# A minibinder against an EGF-like domain-containing protein from Caenorhabditis bovis

Target sequence: MAQVKRAVDDIEEAENHIEEEVKAELDKAAHSLKESAKEKQEEIASGVAKNLEPCASVDCNNRGTCIGTKNTFICACQIGYSGKHCEETVCDSARDCNGRGICLGTTNQLTCLCNLGFTGKRCETPI

Starting binder: NVAKLIKAIVKKIISAPKKVVANNNDPTETAQVIIKVKRYFVLTLKKLRRQKRRLRRQEKEQQD

This is the structural model for those sequences.
Amino acid sequence: MAQVKRAVDDIEEAENHIEEEVKAELDKAAHSLKESAKEKQEEIASGVAKNLEPCASVDCNNRGTCIGTKNTFICACQIGYSGKHCEETVCDSARDCNGRGICLGTTNQLTCLCNLGFTGKRCETPI
Amino acid sequence: NVAKLIKAIVKKIISAPKKVVANNNDPTETAQVIIKVKRYFVLTLKKLRRQKRRLRRQEKEQQD
């Protein structure tokens, strides 16, 4: 009786916490994304207006499409690659999170968001 | 143990977007993280709501 009520209360607290704090952080990240993209777009447009040399796919390690100039560009990386020059490999949920979570980041710098029932850096520990 | 697990998940969910924004200015990577975290968040809420219904049903059956 008391254990079940406490567990339900913990779940309700977590639901509210997740909705309030996670949504706020995602909104901040989305705002930062828009500002970053606008700044980069303006830099590229300035370089194009000055007839700076266009970038090429080699600038993205031949693993993506280069948009911009040699001075300022964005790489639209092929699936599985990331980084400013597509030099990083995106981490894999099956390999890097034991198939028990979602992998964020690269193979060198990753964070696993574990499914309920698992914990640990790579979701290796059951709960 | 459910409360401890939930607190750990919230902590990781909150920190993941901050790390991506702080570590690079690549809007493509940031957008992918936001999409993945949103999907994980929706699925996690659905699982928590289902578990809550199961616990309330168990409590009601024990009283009867």
């Amino acid at each position: 009786m008391a254990q079940v009520k406490r567990a339900v209360d913990d779940i309700e607290e977590a639901e509210n916490h997740i909705e309030e704090e996670v949504k706020a952080e995602l909104d901040k990240a989305a705002h930062s994304l828009k500002e970053s993209a606008k700044e980069k777009q303006e830099e590229i447009a300035s370089g194009v207006a000055k007839n700076l040399e266009p970038c090429a796919s080699v600038d993205c390690n031949n693993r993506g499409t280069c948009i911009g100039t040699k001075n300022t560009f964005i790489c639209a990386c092929q699936i599985g690659y990331s980084g400013k020059h597509c030099e990083e490999t995106v981490c894999d949920s099956a390999r890097d999170c034991n198939g028990r979570g979602i992998c964020l980041g690269t193979t060198n710098q990753l964070t696993c968001l574990c499914n309920l029932g698992f914990t640990g850096k790579r979701c290796e520990t059951p709960i | 143990n459910v409360a401890k697990l939930i607190k750990a998940i919230v902590k990781k969910i909150i920190s993941a977007p901050k790390k991506v924004v702080a570590n690079n200015n690549d809007p493509t990577e940031t957008a992918q993280v936001i999409i993945k975290v949103k999907r994980y968040f929706v699925l996690t809420l659905k699982k928590l709501r289902r578990q809550k219904r199961r616990l309330r049903r168990q409590e009601k059956e024990q009283q009867d």

All structures and outcomes here are model predictions, and none has been tested in the laboratory.

## Helix 1 and the target's strands

In the starting design, our first baseline, binder Leu5 rests on target Ile127, Lys12 grazes target Cys112 to Cys114, and helix 2's Thr30 meets target Leu33. Is L5R+K12R+T30K positive, negative or null for affinity? Null, most likely, so the baseline stays. Arg5 and Lys30 keep the same partners, perhaps because their long stems can stand in for the old side chains. Arg12 hydrogen-bonds to target Thr119 without evident gain.

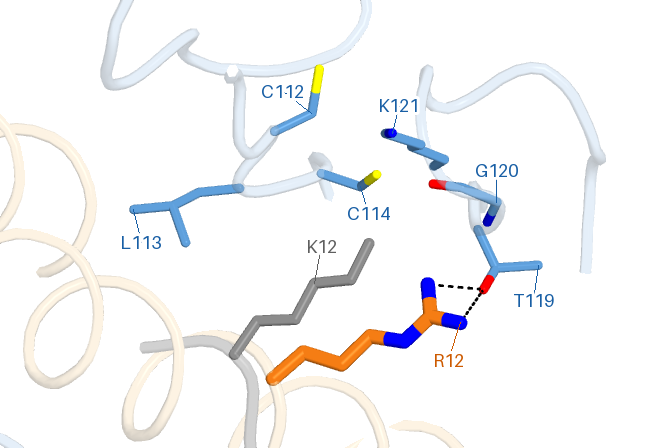
K12R near target Cys112 to Cys114 and Thr119, with the old side chain gray, the new one orange and target residues blue. Dashes in these pictures mark polar contacts in a single prediction; the description keeps to bonds found in a majority of the models.

Binder Ile9 lies against target Leu116. Will the target be bound less tightly after I9Q? No, far more tightly, the model predicts, and this variant becomes the baseline. Gln9 settles against target Leu113 and Cys114 and hydrogen-bonds to the Cys114 backbone, which an isoleucine side chain cannot do. That bond may anchor the helix, whose start now also hydrogen-bonds to target Asp10.

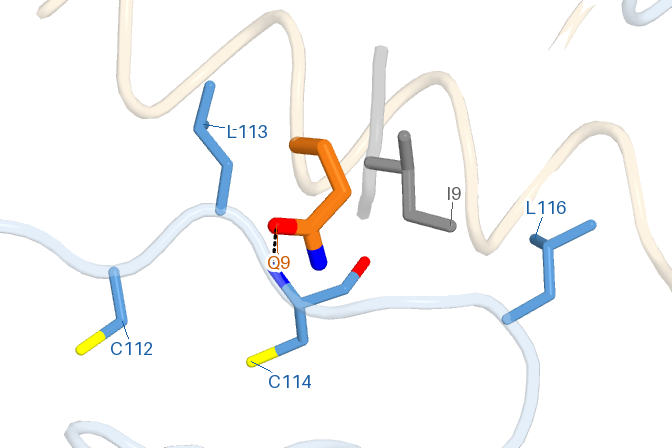
I9Q beside target Leu113, Cys114 and Leu116.

Binder Lys12 now lies along target Thr111 and Leu113 and hydrogen-bonds to the Cys112 backbone. Could K12Q weaken the interaction? Yes, it likely weakens it greatly. Gln12 finds no lasting partner, and the binder's backbone bonds to target Asp10 disappear. Glutamine is probably too short to replace lysine here.

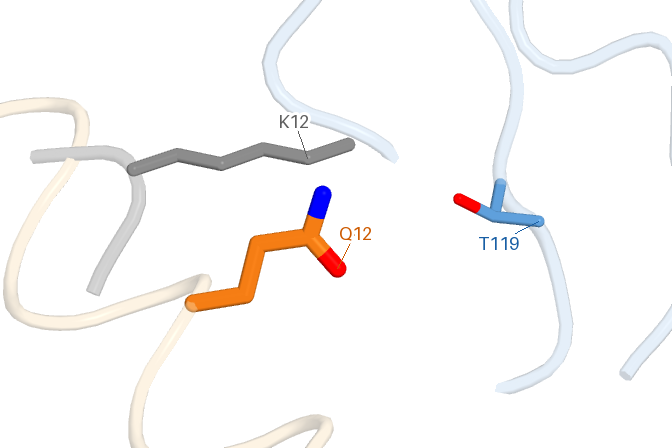
K12Q with target Thr119, the old binder laid onto the new pose.

## Both helices and the connecting loop

Binder Ile13 contacts target Leu113. On helix 2, Leu45 sits on target Glu15 and Ile18, and Lys47 brushes target Leu116. Is there any binding benefit from I13Q+L45K+K47F? None; it is a predicted liability. Gln13 hydrogen-bonds to the target's Cys114 backbone, Lys45 forms a salt bridge with target Glu19, and Phe47 leans on target Leu116. Lost nonpolar packing on target Ile18 may outweigh these additions, though the mutations cannot be separated.

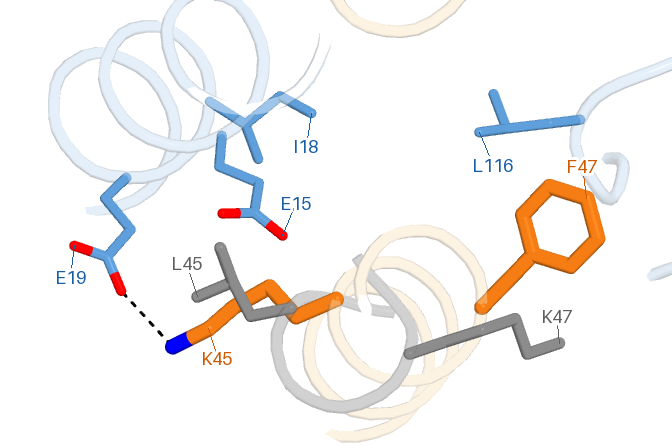
L45K and K47F among target Glu15, Ile18, Glu19 and Leu116.

Binder Lys19 has no regular partner, and Asp26, in the loop, skims target Gly83 and Lys84. Is K19F+D26N positive, negative or null for affinity? Negative, most likely. Phe19 reaches target Leu26 and Ala29, while Asn26 remains peripheral. Binder Ile6 and Val10 lose packing, so accommodating the ring may disturb the rest of helix 1.

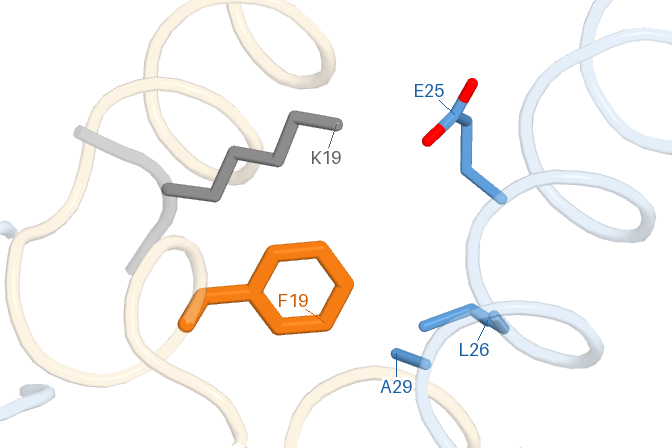
K19F near target Glu25, Leu26 and Ala29, the old binder laid onto the new pose.

Binder Ala3 nestles against target Glu13 and Ala14, its backbone bonded to target Asp10. Binder Leu5 still meets target Ile127, and Asp26 skims target Gly83 and Lys84. Will the target be bound less tightly after A3K+L5K+D26N? Yes, much less tightly in the prediction. Lys3 gains a salt bridge to target Glu13, but the backbone bonds to target Asp10 vanish. Lys5 and Asn26 change little, so crowding at position 3 is a plausible cause.

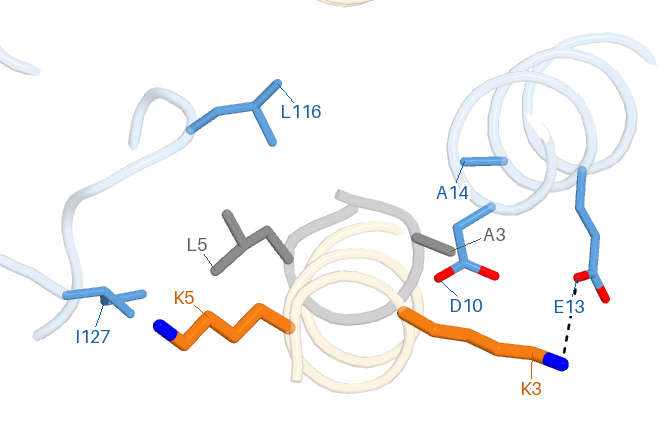
A3K and L5K with target Asp10, Glu13, Ala14 and Ile127.

With binder Ala3 close against target Asp10, Glu13 and Ala14, and Lys19 free, could A3K+K19F weaken the interaction? Yes, it likely does. Lys3 touches only target Glu13, and Phe19 finds no stable contact this time. Both variants containing Lys3 lose its backbone bond to target Asp10, suggesting that a small residue fits better, although neither isolates the mutation.

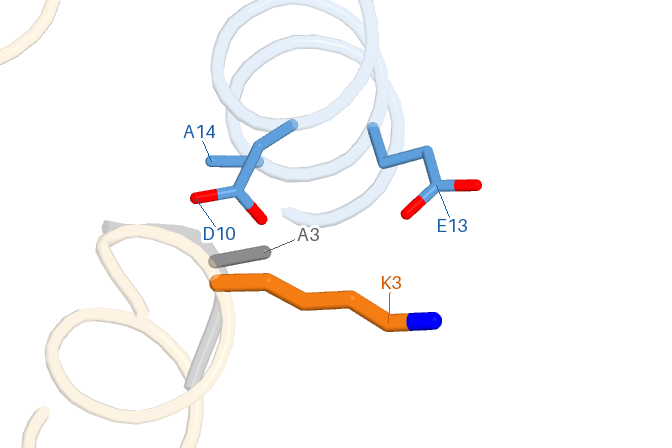
A3K beside target Asp10, Glu13 and Ala14.

## Along the target's long helix

Binder Ile14 contacts target Glu25, Pro17 has no firm partner, and helix 2's Gln51 just reaches target Ile11. Is there any binding benefit from I14K+P17I+Q51E? Yes, a large predicted benefit, making this the baseline. Lys14 forms a salt bridge with target Glu21, Ile17 rests on target Glu25, and Glu51 lies against target Ile11. Lysine suits this acidic stretch, and removing proline may steady helix 1, but the credit belongs to the set.

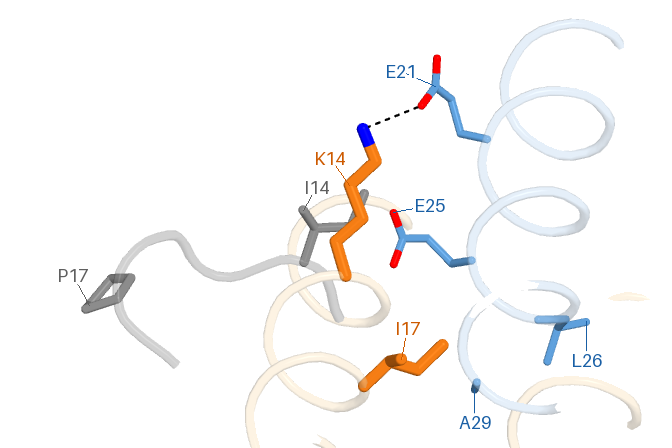
I14K and P17I facing target Glu21, Glu25, Leu26 and Ala29.

Binder Lys18 now makes no consistent contact, and Asp26 grazes target Ser36 and Lys84. Is K18R+D26N positive, negative or null for affinity? Null, most likely, leaving the baseline in place. Arg18 forms a salt bridge with target Glu25 but also approaches the positive target Lys28, and the effects may cancel. Asn26 touches the target only lightly.

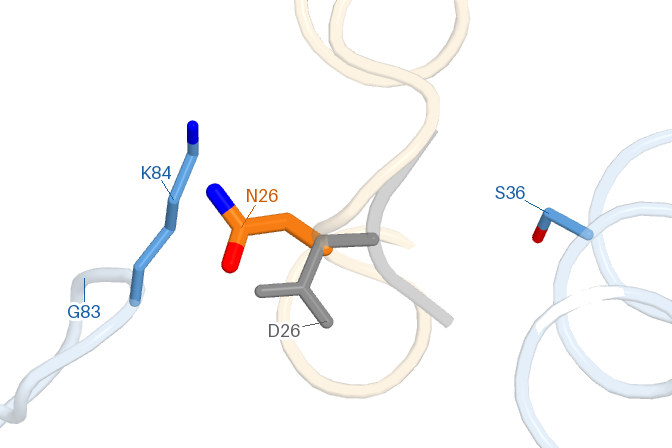
D26N near target Ser36, Gly83 and Lys84.

Early in helix 2, binder Glu29 brushes target Gly83 and Lys84, while Ile34 sits among target Leu26, Ala29 and Leu33. Will the target be bound less tightly after E29L+I34M? Yes, less tightly, by prediction. Leu29 meets target Ser82, Gly105 and Thr106, and Met34 trades target Leu33 for Ala30. Binder Ile6 and Val10 lose some packing, but the contacts offer no clear explanation.

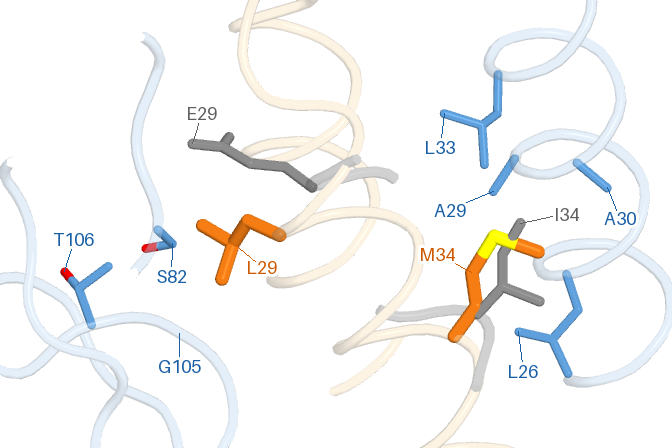
I34M and E29L with target Leu26, Ala29, Ala30, Leu33, Ser82, Gly105 and Thr106.

Binder Lys7 pairs with target Glu13 and touches His17, Ile34 occupies the same nonpolar patch, and Leu48 fits among target Ile11, Ala14, Glu15 and Leu116. Could K7E+I34L+L48I weaken the interaction? Yes, that is the expected result. Glu7 hydrogen-bonds to target His17 but loses the salt bridge. Leu34 keeps only target Ala29, and Ile48 shifts to target Glu15 and Ile18. The charge reversal could be responsible, as could the changes in side-chain branching.

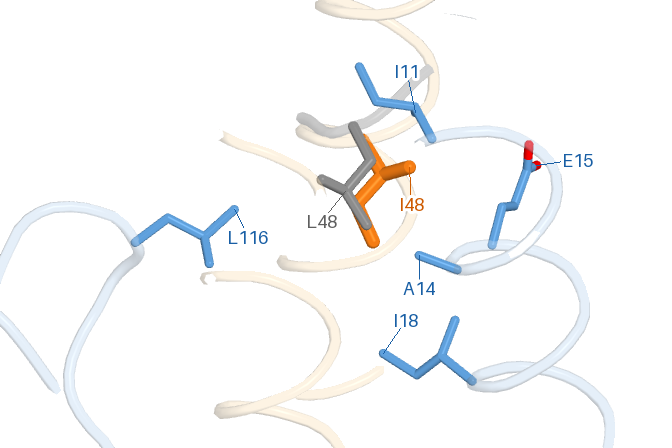
L48I among target Ile11, Ala14, Glu15, Ile18 and Leu116.

## Between the target's helix and strands

Binder Val10 nests among target His17, Ile18, Glu21 and Val22, and Ile34 covers target Leu26, Ala29 and Leu33. Binder Lys36 lies over target Ile102 and Leu104 and bonds to the Cys103 backbone. Is there any binding benefit from V10A+I34H+K36L? None; it is a large predicted liability. Ala10 hardly reaches the target, and Leu36 retains only target Leu104. His34 bonds to the target's Leu26 backbone, which probably cannot make up for the packing and hydrogen bond lost.

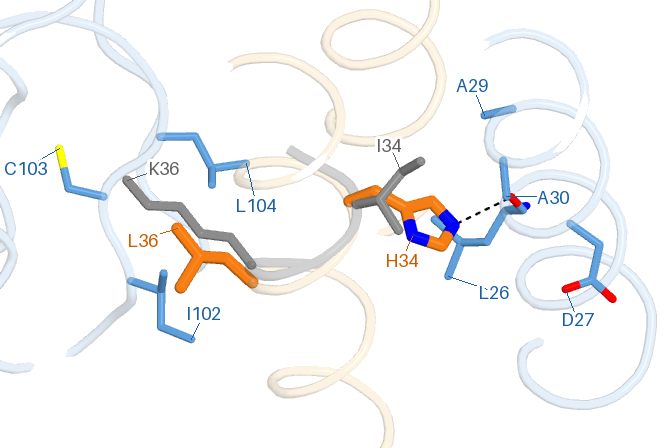
I34H and K36L with target Leu26, Ala30, Ile102, Cys103 and Leu104.

Binder Val10 still fills its site by target Ile18 and Val22. Is V10K alone positive, negative or null for affinity? Strongly negative, most likely. Lys10 forms a salt bridge with target Glu21 but leaves Ile18, and binder Gln9 loses its bond to target Cys114. A long, charged side chain seems to fit this partly nonpolar site poorly, even with an acid nearby.

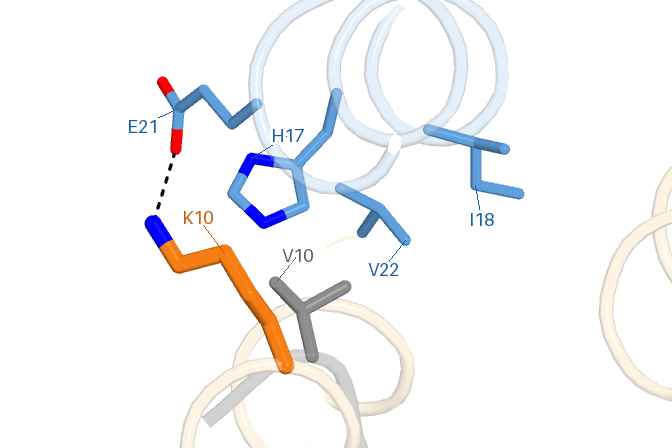
V10K among target His17, Ile18, Glu21 and Val22.

Binder Ile13 touches only target Leu113, and Asp26 lightly meets target Ser36 and Lys84. Will the target be bound less tightly after I13F+D26N? No, more tightly, according to the model, and this variant becomes the baseline. Phe13 spans target Val22, Glu25, Leu26 and Leu113, linking helix to strand. Asn26 hydrogen-bonds to the backbones of target Cys75 and Gly83. Earlier variants with D26N showed no gain, which hints at the ring's importance, but Asn26 lacked these bonds then, so both may contribute.

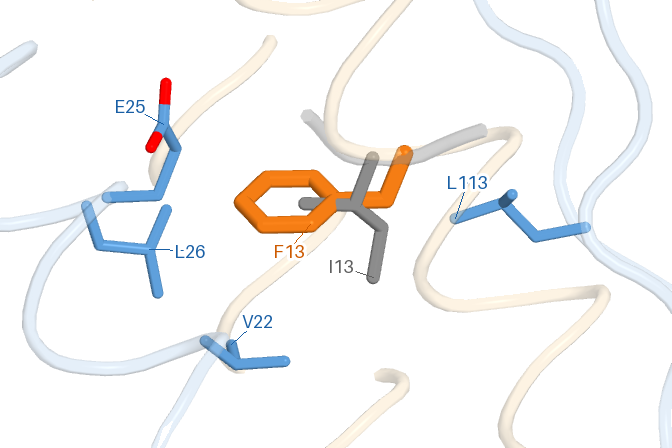
I13F amid target Val22, Glu25, Leu26 and Leu113.

Binder Lys12 bonds to the target's Cys112 backbone, Tyr40 covers target Ile102 and Leu113 while bonding to the Cys114 backbone, and Glu59 touches target Val4. Could K12Q+Y40N+E59L weaken the interaction? Yes, it likely weakens it sharply. Gln12 and Asn40 both lose their backbone bonds, while Leu59 adds contact with target Lys5. K12Q was already damaging alone, and removing the tyrosine ring may add to the cost.

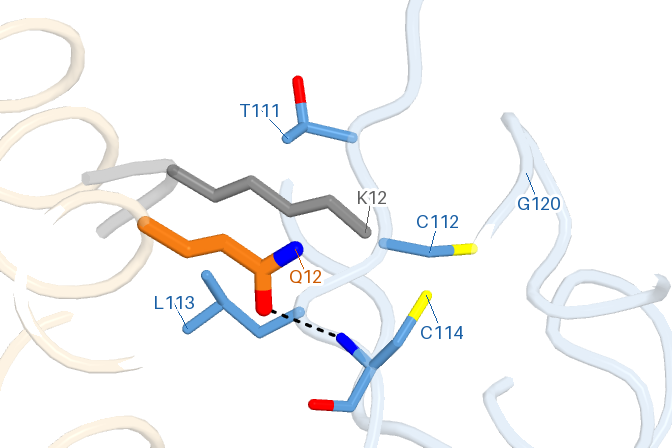
K12Q beside target Thr111, Cys112, Leu113 and Cys114.

Binder Asn1 hydrogen-bonds to target Asp10, and Val10 rests on target His17 and Val22. Is there any binding benefit from N1R+V10A? None; the pair is a predicted liability. Arg1 barely reaches target Asp10 despite their opposite charges, and Ala10 again appears too small for its site. Either loss could explain the result.

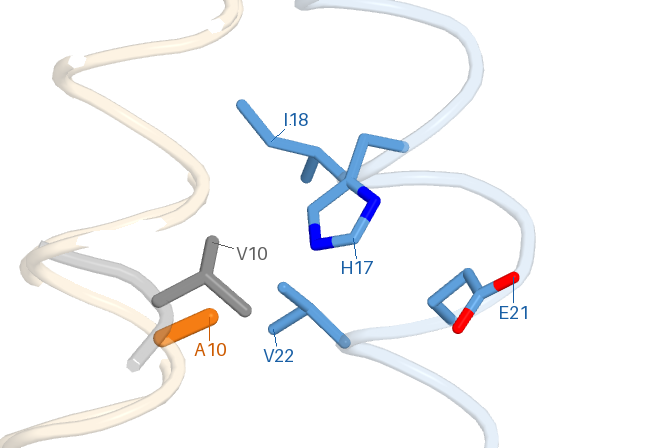
V10A near target His17, Ile18, Glu21 and Val22.

Binder Val10 meets target His17 and Val22, Val37 sits between target Leu26 and Leu104, and Lys47 grazes target Asn115. Is V10K+V37I+K47Q positive, negative or null for affinity? Strongly negative, most likely. Ile37 keeps both partners and Gln47 bonds to the target's Leu116 backbone, but Lys10 loses target Val22, and the binder's bonds to target Asp10 disappear. V10K, costly alone, is the leading suspect.

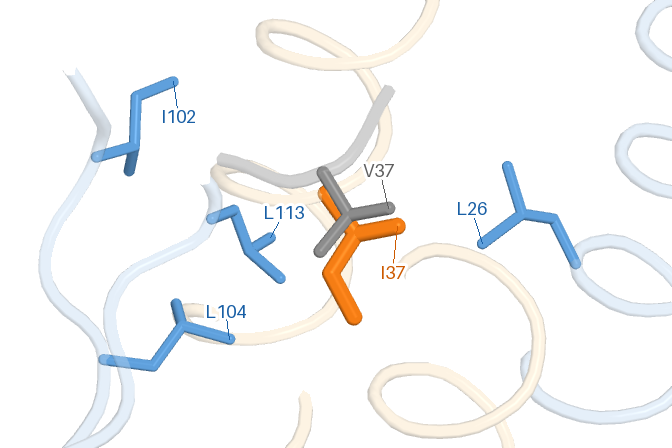
V37I with target Leu26, Ile102, Leu104 and Leu113.

## The whole interface

The best design carries I9Q+I13F+I14K+P17I+D26N+Q51E. It is predicted to bind far better than the start, with a confidently modelled interface.

Final binder: NVAKLIKAQVKKFKSAIKKVVANNNNPTETAQVIIKVKRYFVLTLKKLRREKRRLRRQEKEQQD

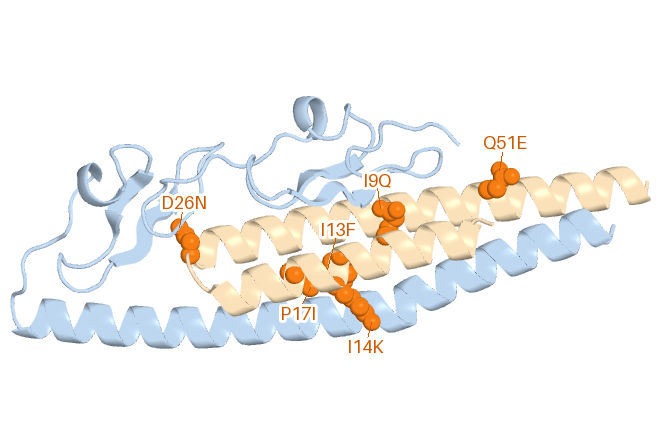
The final complex, with the target pale blue, the binder pale orange and side chains that differ from the start as orange spheres.

The predictions favor a binder that packs along the target's long helix while hydrogen-bonding to the backbone of its strands. Binder Gln9 and Lys12 have the most direct support as strand anchors, and Lys36 and Tyr40 make similar bonds. Between helix and strands, the model prefers compact, nonpolar valine at binder position 10 and, judging from a paired change, an aromatic ring at 13 with asparagine at loop position 26.

The favored designs keep binder Asn1 and a small Ala3 beside target Asp10, and nonpolar Ile34, Leu45 and Leu48 on the target helix. Binder Lys7, Lys14, Arg49, Lys52 and Arg56 complement that helix's glutamates, though the last three were never varied.

The predictions argue most clearly against lysine at binder position 10 and glutamine at 12. Alanine at 10, lysine at 3 and phenylalanine at 19 also look unfavorable, though only combinations were tried. A new salt bridge seems a poor trade when it costs close packing or a backbone hydrogen bond.